The target is a phage ABA sandwich domain-containing protein from Brevibacillus.

Target sequence: MTEQQIIETLATKVMGWEKRDLQELDYWYHDGKVICRRGNWNPLQNKADAWMIVKKLEQEFDAVCLMKEGEEWRFYVGRYDADEYEATAPTAQEAICNVAIKAVEATE

Starting antibody Fv, numbered sequentially along each chain: VH: DVQLQESGPSLVKPSQTLSLTCSVTGDSITSDQWSWIRKFPGNRLEYMGYVTYSGKAYYNPSLKSRISITRDTSKNQYYLDLNSVTTEDTATYYCANRPGSYWGQGTLVTVSA VL: DIVLTQSPATLSVTPGNSVSLSCRASQSNENNLHWYQQKSHESPRLLIKYGTMRRSGIPSRFRGRGRGTRFRLSINSVETEDFGMYFCQQYEGTLSTFGGGTKLEIK

In silico complex, binder last:
């Protein structure tokens, strides 16, 4: 997947947001509210954006763990007696996004 | 179906270097982190260190001047070198992925004159 | 450095009874605590990840509990195949340590 495809999957499949264009401007929308300009949300690079994904996953999983391991980060989510997803990456944001993508792809 | 197997000498003389190989099948060693763990007589386990996805290694501080963990991605193997061994290094040596879901069967290494 | 203290050192039980094994960490570490079983002449077998998450294929009689510094492994209705050593393990950054173990033996 390209970076753009990853961001769009996370916005739509994890956050439940939808695309909306208004007066030639591009937005993410949810529950009738503008969330942000689509280009201003990048959880692969921005820590606050990635943390929005963590908060969403905390609502869906029984265990959510983020760990720093030297120059790498590990992120884990799991449901009791069911599925789990884990990834390691150079940044916390990438580890979080990689796990979220694994979780969404497993349900498709 | 990831499998790990330790190989190397079962007897090493004091002051020599203990060298072990872990052969990994069923997955690429670049897709996980890989550890060495040893079990002493008396059932005490010690985590020795690991090598990352990129080949960087991290070591237990108690061993850091004596230990080297390296890998060869073309052979899908990783290695333990432990320098200047003494009889206190006599143990069963295990390779394992760092999360601990796959282990080798272990190899007993005795350090004796 | 996190020190893991396991108790009791030895636990004798009649098959069919339930037991609880303790692992205490000297410092809290985000539930990065894991449980292993090791039978004689076998490699360690991962049972529980992250304090409570039973690995696929592990019987449901094994249950992990706890958070912070106090963790327990319960075995409901112990079976003869359950006898052996049990270790807890914790990660802290690039470091990892094991507890001293609990031997589960037949009474």
């Amino acid at each position: 997947m390209t970076e753009q495809q990853i961001i769009e999957t996370l916005a739509t499949k994890v956050m439940g947001w939808e695309k909306r264009d208004l007066q030639e401007l591009d937005y993410w929308y949810h529950d009738g509210k503008v969330i942000c300009r689509r280009g201003n949300w990048n959880p692969l690079q921005n820590k606050a954006d990635a943390w929005m994904i963590v908060k969403k996953l905390e609502q869906e999983f029984d265990a959510v763990c983020l760990m720093k391991e030297g120059e790498e980060w590990r992120f884990y989510v799991g449901r009791y007696d069911a599925d789990e997803y884990e990834a390691t990456a150079p940044t916390a944001q990438e580890a979080i996004c990689n796990v979220a993508i694994k979780a969404v792809e497993a349900t498709e | 179906d990831v499998q790990l197997q330790e190989s190397g000498p079962s007897l090493v003389k004091p002051s020599q270097t203990l060298s072990l190989t872990c052969s990994v099948t069923g997955d690429s060693i670049t897709s996980d982190q890989w550890s060495w763990i040893r079990k002493f007589p008396g059932n005490r386990l010690e985590y020795m260190g690991y090598v990352t996805y990129s080949g960087k290694a991290y070591y237990n501080p108690s061993l850091k001047s004596r230990i080297s963990i390296t890998r060869d991605t073309s052979k899908n193997q990783y290695y333990l070198d432990l320098n200047s061994v003494t009889t206190e290094d006599t143990a069963t040596y295990y390779c394992a992925n760092r999360p601990g879901s796959y282990w080798g069967q272990g190899t007993l290494v005795t350090v004796s004159a | 450095d996190i020190v893991l203290t396991q108790s009791p050192a030895t636990l004798s039980v009649t098959p069919g009874n339930s037991v609880s094994l303790s692992c205490r960490a000297s410092q809290s570490n985000e539930n990065n605590l894991h449980w292993y079983q090791q039978k004689s002449h076998e490699s360690p077998r991962l049972l529980i990840k992250y304090g409570t998450m039973r690995r696929s294929g592990i019987p449901s009689r094994f249950r992990g509990r706890g958070r912070g510094t106090r963790f327990r492994l319960s075995i409901n209705s112990v079976e003869t195949e359950d006898f052996g050593m049990y270790f807890c393990q914790q990660y802290e950054g690039t470091l990892s340590t094991f507890g001293g173990g609990t031997k589960l033996e037949i009474k």

All structures and binding outcomes here are computed predictions, not laboratory measurements.

## Heavy-chain T52→K

Heavy-chain T52, in CDR-H2, rests against target E72. In terms of predicted binding, T52→K is a step backward from the parent sequence, meaning the best design so far.

The lysine forms a salt bridge with E72, but heavy-chain Y58 loses its hydrogen bond to the target E71 backbone, and light-chain K49 loses its salt bridge to target E86. Fitting in the longer side chain probably shifts the interface. T52 stays.

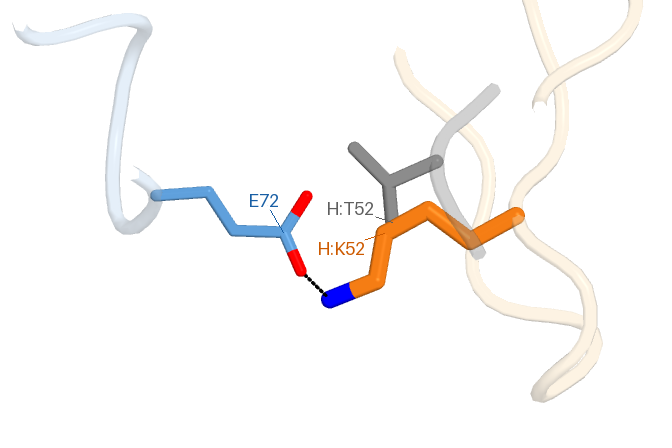
Heavy-chain T52→K beside target E72, with the old side chain gray, the new one orange and the target residue blue. Each close-up shows one of several predicted models, with close polar atoms joined by dashes; the text follows the consensus of the predictions, so the two can differ.

## Light-chain Y50→R

Light-chain Y50, in CDR-L2, lies against target C65, M67 and Y76 and hydrogen-bonds to E86. Here's what Y50→R is predicted to do: it lowers affinity sharply.

The mutant cannot be placed reliably on the target, so its contacts are unknown. Presumably a flexible, charged arginine is a poor replacement for an aromatic ring on this largely nonpolar patch. The parent sequence stands.

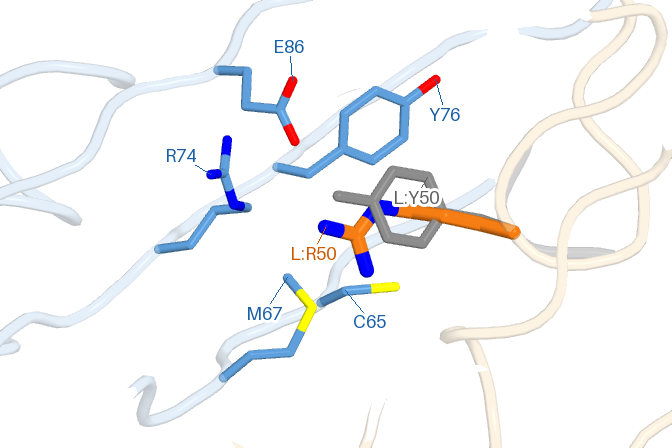
Light-chain Y50→R, laid onto the parent's pose, with target C65, M67, R74, Y76 and E86.

## Heavy-chain Y58→R

Heavy-chain Y58, in CDR-H2, covers target G70 and hydrogen-bonds to the E71 backbone. The Y58→R change hurts predicted binding and is dropped.

No dependable binding geometry emerges. Glycine leaves the loop backbone exposed, and a flat ring likely fits there better than arginine does, despite the glutamates nearby.

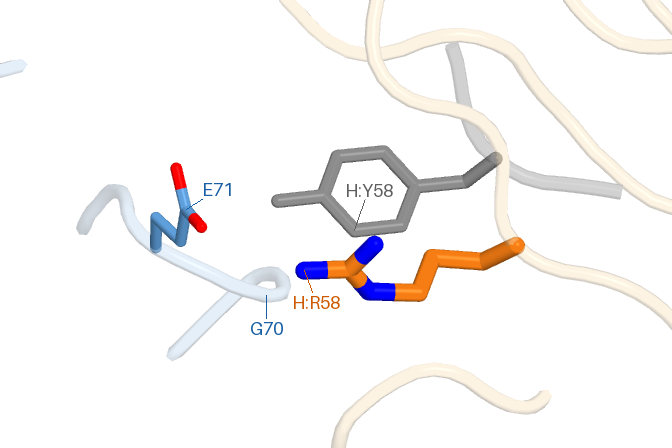
Heavy-chain Y58→R with target G70 and E71.

## Light-chain E30→Y

Light-chain E30, in CDR-L1, only grazes target L66. Going by the prediction, my guess is that E30→Y weakens binding.

The tyrosine finds no lasting contact with the target, so its bulk seems to buy nothing, though the contacts don't explain why it does worse. E30 remains.

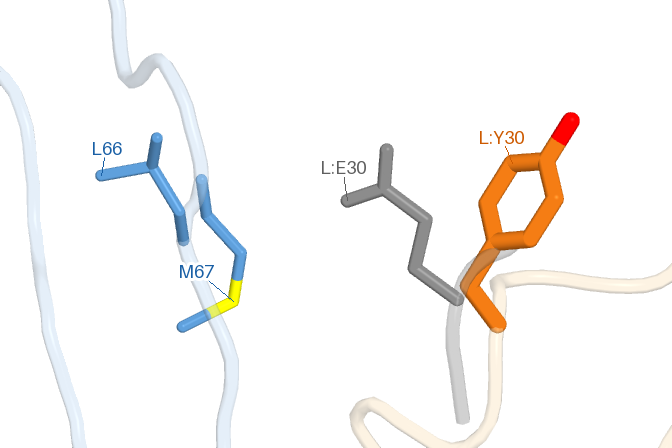
Light-chain E30→Y with target L66 and M67.

## Light-chain Y50→P

This mutant puts proline in place of the tyrosine that sits on target C65, M67 and Y76 and bonds to E86. The computed binding call for Y50→P is a large loss.

There is no trustworthy pose to inspect. Proline has neither the aromatic face nor the hydroxyl, and it may also distort the CDR-L2 backbone. The parent sequence keeps Y50.

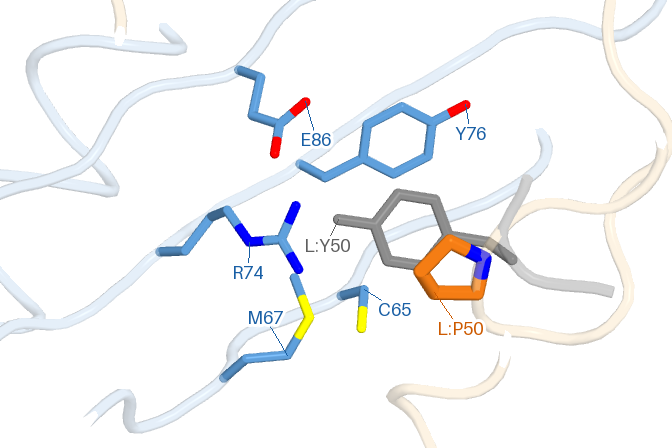
Light-chain Y50→P with target C65, M67, R74, Y76 and E86.

## Light-chain N32→D

Light-chain N32, in CDR-L1, makes marginal contact with target M67. Quick pass on N32→D: it seems to hurt modelled binding, so it is set aside.

The aspartate packs against M67 and forms a salt bridge with target R74, but it also sits near the negative target E69. Meanwhile R74 gains a hydrogen bond to light-chain Y50 and loses the one to heavy-chain Q33. Repulsion and this rearrangement plausibly outweigh the new ion pair.

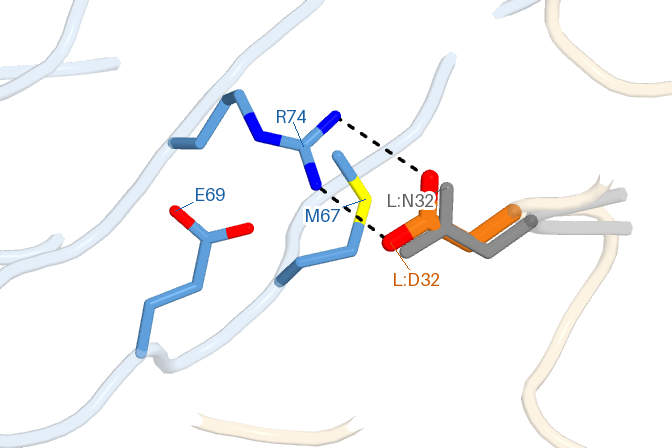
Light-chain N32→D with target M67, E69 and R74.

## Light-chain G93→N

Light-chain G93, in CDR-L3, just brushes target K68 and E69. In terms of predicted binding, G93→N is an improvement over the parent sequence.

The asparagine hydrogen-bonds to the backbone of target G70. A short, neutral amide likely suits this spot because it can hold the loop without adding charge beside K68 and E69. N93 joins the parent sequence.

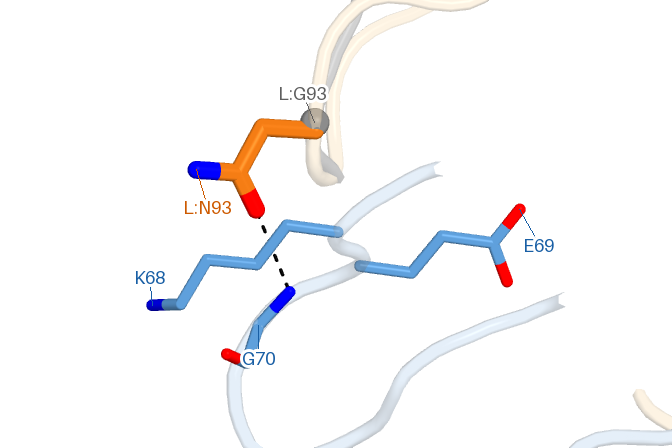
Light-chain G93→N with target K68, E69 and G70.

## Light-chain E30→M and Y50→I

Light-chain E30 skims target C65 and L66, while light-chain Y50 covers C65, M67 and Y76 and bonds to E86. Here's what E30→M and Y50→I do together: they greatly lower expected affinity.

The mutant's placement is uncertain, and neither substitution is kept. I suspect the missing tyrosine, given the earlier Y50 mutants, but the two effects cannot be separated here.

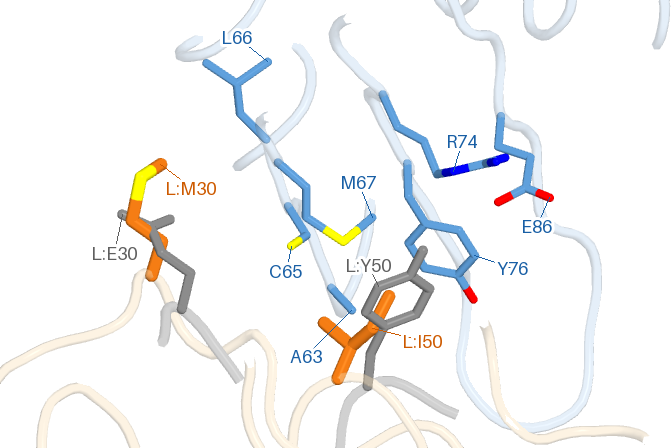
Light-chain Y50→I and E30→M with target A63, C65, L66, M67, R74, Y76 and E86.

## Heavy-chain Y53→Q

Heavy-chain Y53, in CDR-H2, leans on target E72 and T88 and hydrogen-bonds to T88. The Y53→Q change helps predicted binding and is carried forward.

Glutamine keeps a hydrogen bond to T88 without the ring's packing, and light-chain N31 gains one to the target V64 backbone. A slimmer side chain may let the Fv settle more comfortably.

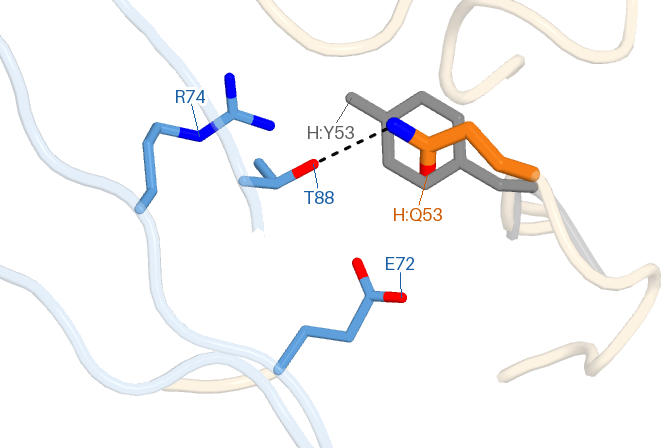
Heavy-chain Y53→Q with target E72, R74 and T88.

## Light-chain T52→A and N93→G

Light-chain T52, in CDR-L2, packs against target Y80, and light-chain N93 bonds to the target G70 backbone. My reading of the prediction is that T52→A with N93→G weakens binding.

Alanine scarcely reaches Y80, glycine only brushes target K68 through G70, and the bond from light-chain N31 to target V64 disappears. Undoing the helpful G93→N probably contributes, while the share due to T52→A is unknown. Both are discarded.

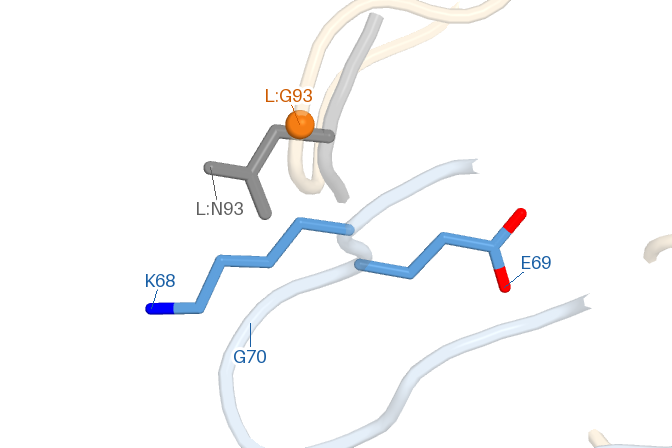
Light-chain N93→G with target K68, E69 and G70.

## Heavy-chain T52→S and light-chain K49→R

Heavy-chain T52 has no stable target contact at this stage, and light-chain K49, a framework residue, forms a salt bridge with target E84. The computed binding call for T52→S with K49→R is a gain, and both enter the parent sequence.

The serine lightly touches target E72. The arginine pairs with target E84 and E86 and lies against Y76, although it comes close to the positive R74. Heavy-chain Q33 gains a hydrogen bond to target E69, and heavy-chain Q53 trades its T88 hydrogen bond for packing while its backbone bonds to E72. Heavy-chain K56 stops packing against target E71, and light-chain N31 loses its V64 bond. This mutant alone cannot tell us which substitution matters.

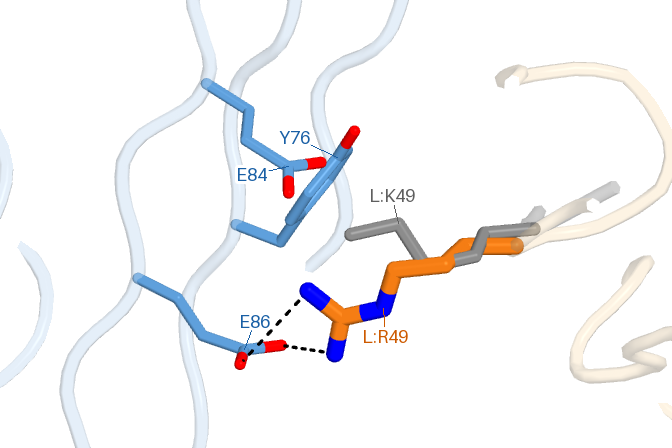
Light-chain K49→R with target Y76, E84 and E86.

## Light-chain R49→K

This reverts only the arginine, which contacts target Y76, E84 and E86 close to R74. Quick pass on R49→K: it seems about neutral for predicted binding, so R49 stays.

Lysine keeps just the E84 salt bridge, while light-chain N31 regains its bond to target V64 and light-chain N32 packs against target C65. Either positive residue apparently serves. That points to heavy-chain T52→S as the likelier source of the previous gain, perhaps through its smaller size, since its faint contact explains little.

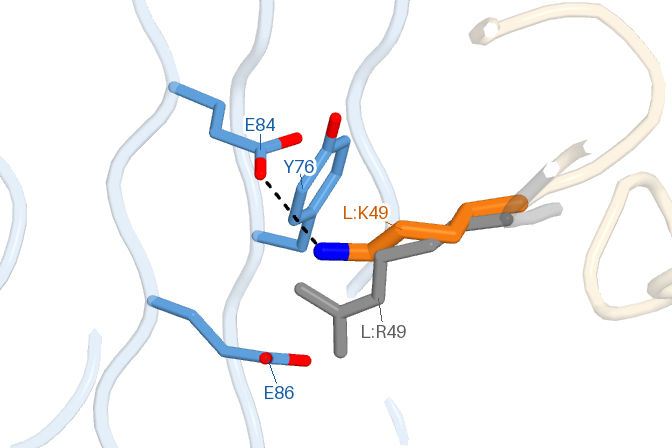
Light-chain R49→K with target Y76, E84 and E86.

## Heavy-chain Q53→I

Heavy-chain Q53 rests on target T88 and bonds to E72 through its own backbone. In terms of modelled binding, Q53→I is neither a clear gain nor a clear loss.

Isoleucine keeps the backbone bond and packs against both E72 and T88, and heavy-chain R98 is no longer close to target R74. The glutamine amide therefore looks dispensable, which makes sense for a bond made by the main chain. The parent sequence retains Q53.

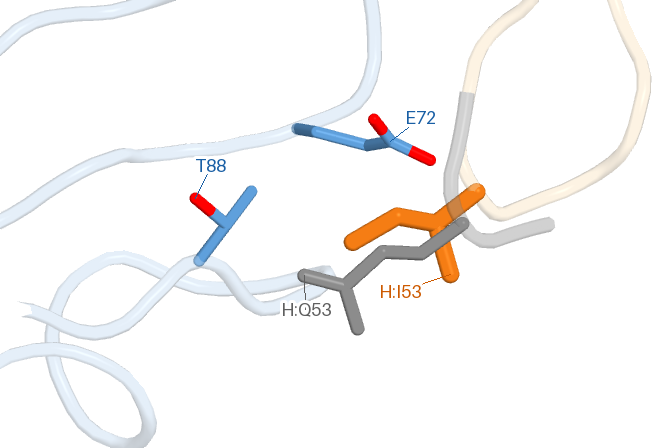
Heavy-chain Q53→I with target E72 and T88.

## Heavy-chain R98→Y

Heavy-chain R98, in CDR-H3, forms a salt bridge with target E69 but sits near the like-charged R74. Here's what R98→Y does to this binder: it cuts predicted affinity by a wide margin.

The tyrosine packs against R74, and the E69 salt bridge is gone. Heavy-chain Q33 loses its bonds to target E72 and R74, and heavy-chain Q53 loses its backbone bond to E72. New contacts from heavy-chain Q53, light-chain N32 and light-chain R55 to target T88, M67 and E84, respectively, do not compensate. R98 likely anchors this polar network, and it stays.

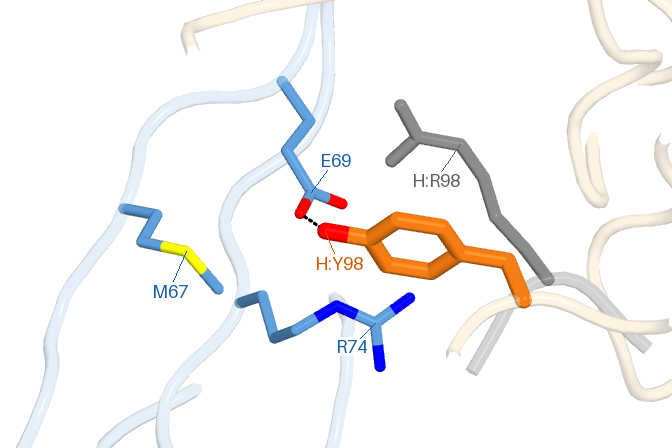
Heavy-chain R98→Y with target M67, E69 and R74.

## Heavy-chain P99→E

Heavy-chain P99, also in CDR-H3, makes only glancing contact with target R74 and E86. The P99→E change hurts computed binding and is not kept.

The glutamate grazes E86 without pairing with R74. Heavy-chain Q53 and S54 lose their backbone bonds to target E72, and Q53 comes off T88, although heavy-chain K56 gains packing against target E71 and light-chain R55 pairs with target E84. Lost loop rigidity or an acid near E86 could be responsible.

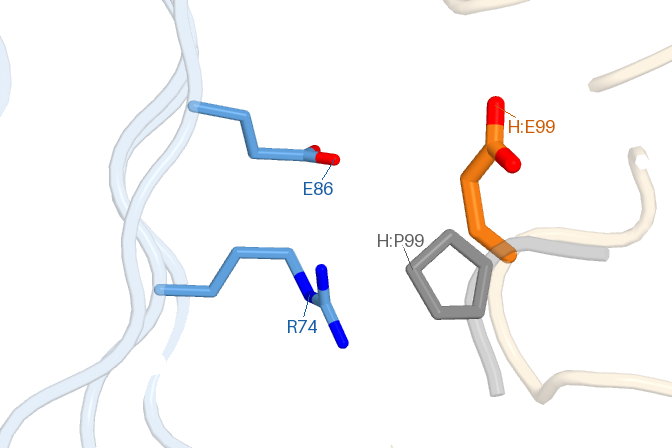
Heavy-chain P99→E with target R74 and E86.

## Light-chain R54→N

Light-chain R54, in CDR-L2, forms a salt bridge with target D81. My guess from the prediction is that R54→N leaves binding essentially unchanged.

The asparagine packs against and hydrogen-bonds to target Y80, and its backbone bonds to that of D81. Heavy-chain Q53, heavy-chain P99 and light-chain M53 add contacts to target T88, E86 and D62, respectively, while heavy-chain Q33 loses its E69 bond. These changes seem to balance out, and R54 remains.

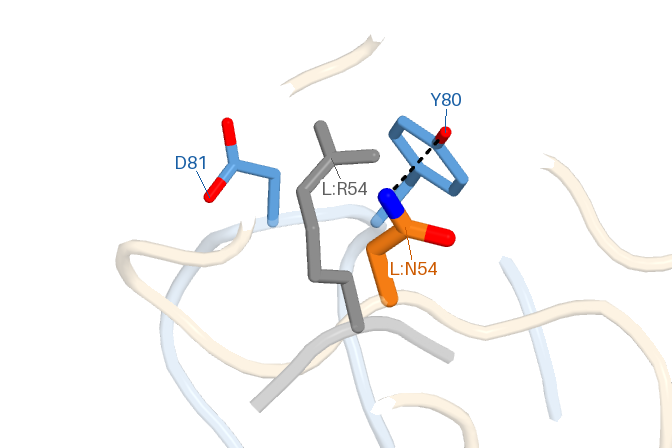
Light-chain R54→N with target Y80 and D81.

## What this target wants

The best design carries heavy-chain T52→S and Y53→Q with light-chain K49→R and G93→N. It is predicted to bind far better than the starting Fv, and its interface is modelled with confidence.

Final sequence: VH: DVQLQESGPSLVKPSQTLSLTCSVTGDSITSDQWSWIRKFPGNRLEYMGYVSQSGKAYYNPSLKSRISITRDTSKNQYYLDLNSVTTEDTATYYCANRPGSYWGQGTLVTVSA VL: DIVLTQSPATLSVTPGNSVSLSCRASQSNENNLHWYQQKSHESPRLLIRYGTMRRSGIPSRFRGRGRGTRFRLSINSVETEDFGMYFCQQYENTLSTFGGGTKLEIK

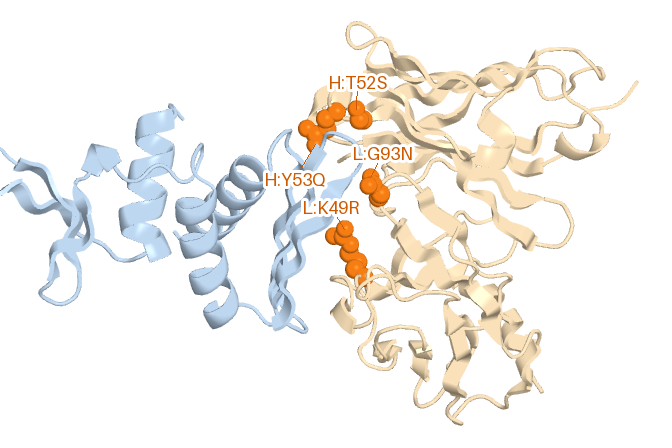
The final complex, with the target pale blue, the binder pale orange and the side chains that differ from the start as orange spheres.

On the target's strands, the predictions favor nonpolar packing bordered by positive charge. Light-chain position 50 wants tyrosine over target C65, M67 and Y76, as every mutant replacing it fares far worse. Light-chain M53, never varied, covers the neighboring patch from target A63 to Y80. Light-chain 49 takes arginine or lysine facing target E84, and light-chain 54 takes arginine or asparagine beside target D81.

Around the target's E69 to E72 turn, they favor arginine at heavy-chain 98, tyrosine at heavy-chain 58 and asparagine at light-chain 93, with proline retained at heavy-chain 99. Heavy-chain Q33 bonds to target E69, E72 and R74, and heavy-chain K56 pairs with E71, though neither is tested by substitution. A small residue such as serine appears to suit heavy-chain 52, and either glutamine or isoleucine suits heavy-chain 53.

The predictions argue against replacing light-chain Y50, heavy-chain Y58 or heavy-chain R98, against acids at light-chain 32 or heavy-chain 99, and against lysine at heavy-chain 52 or tyrosine at light-chain 30. A new salt bridge is not expected to help here if it costs the hydrogen bonds already in place.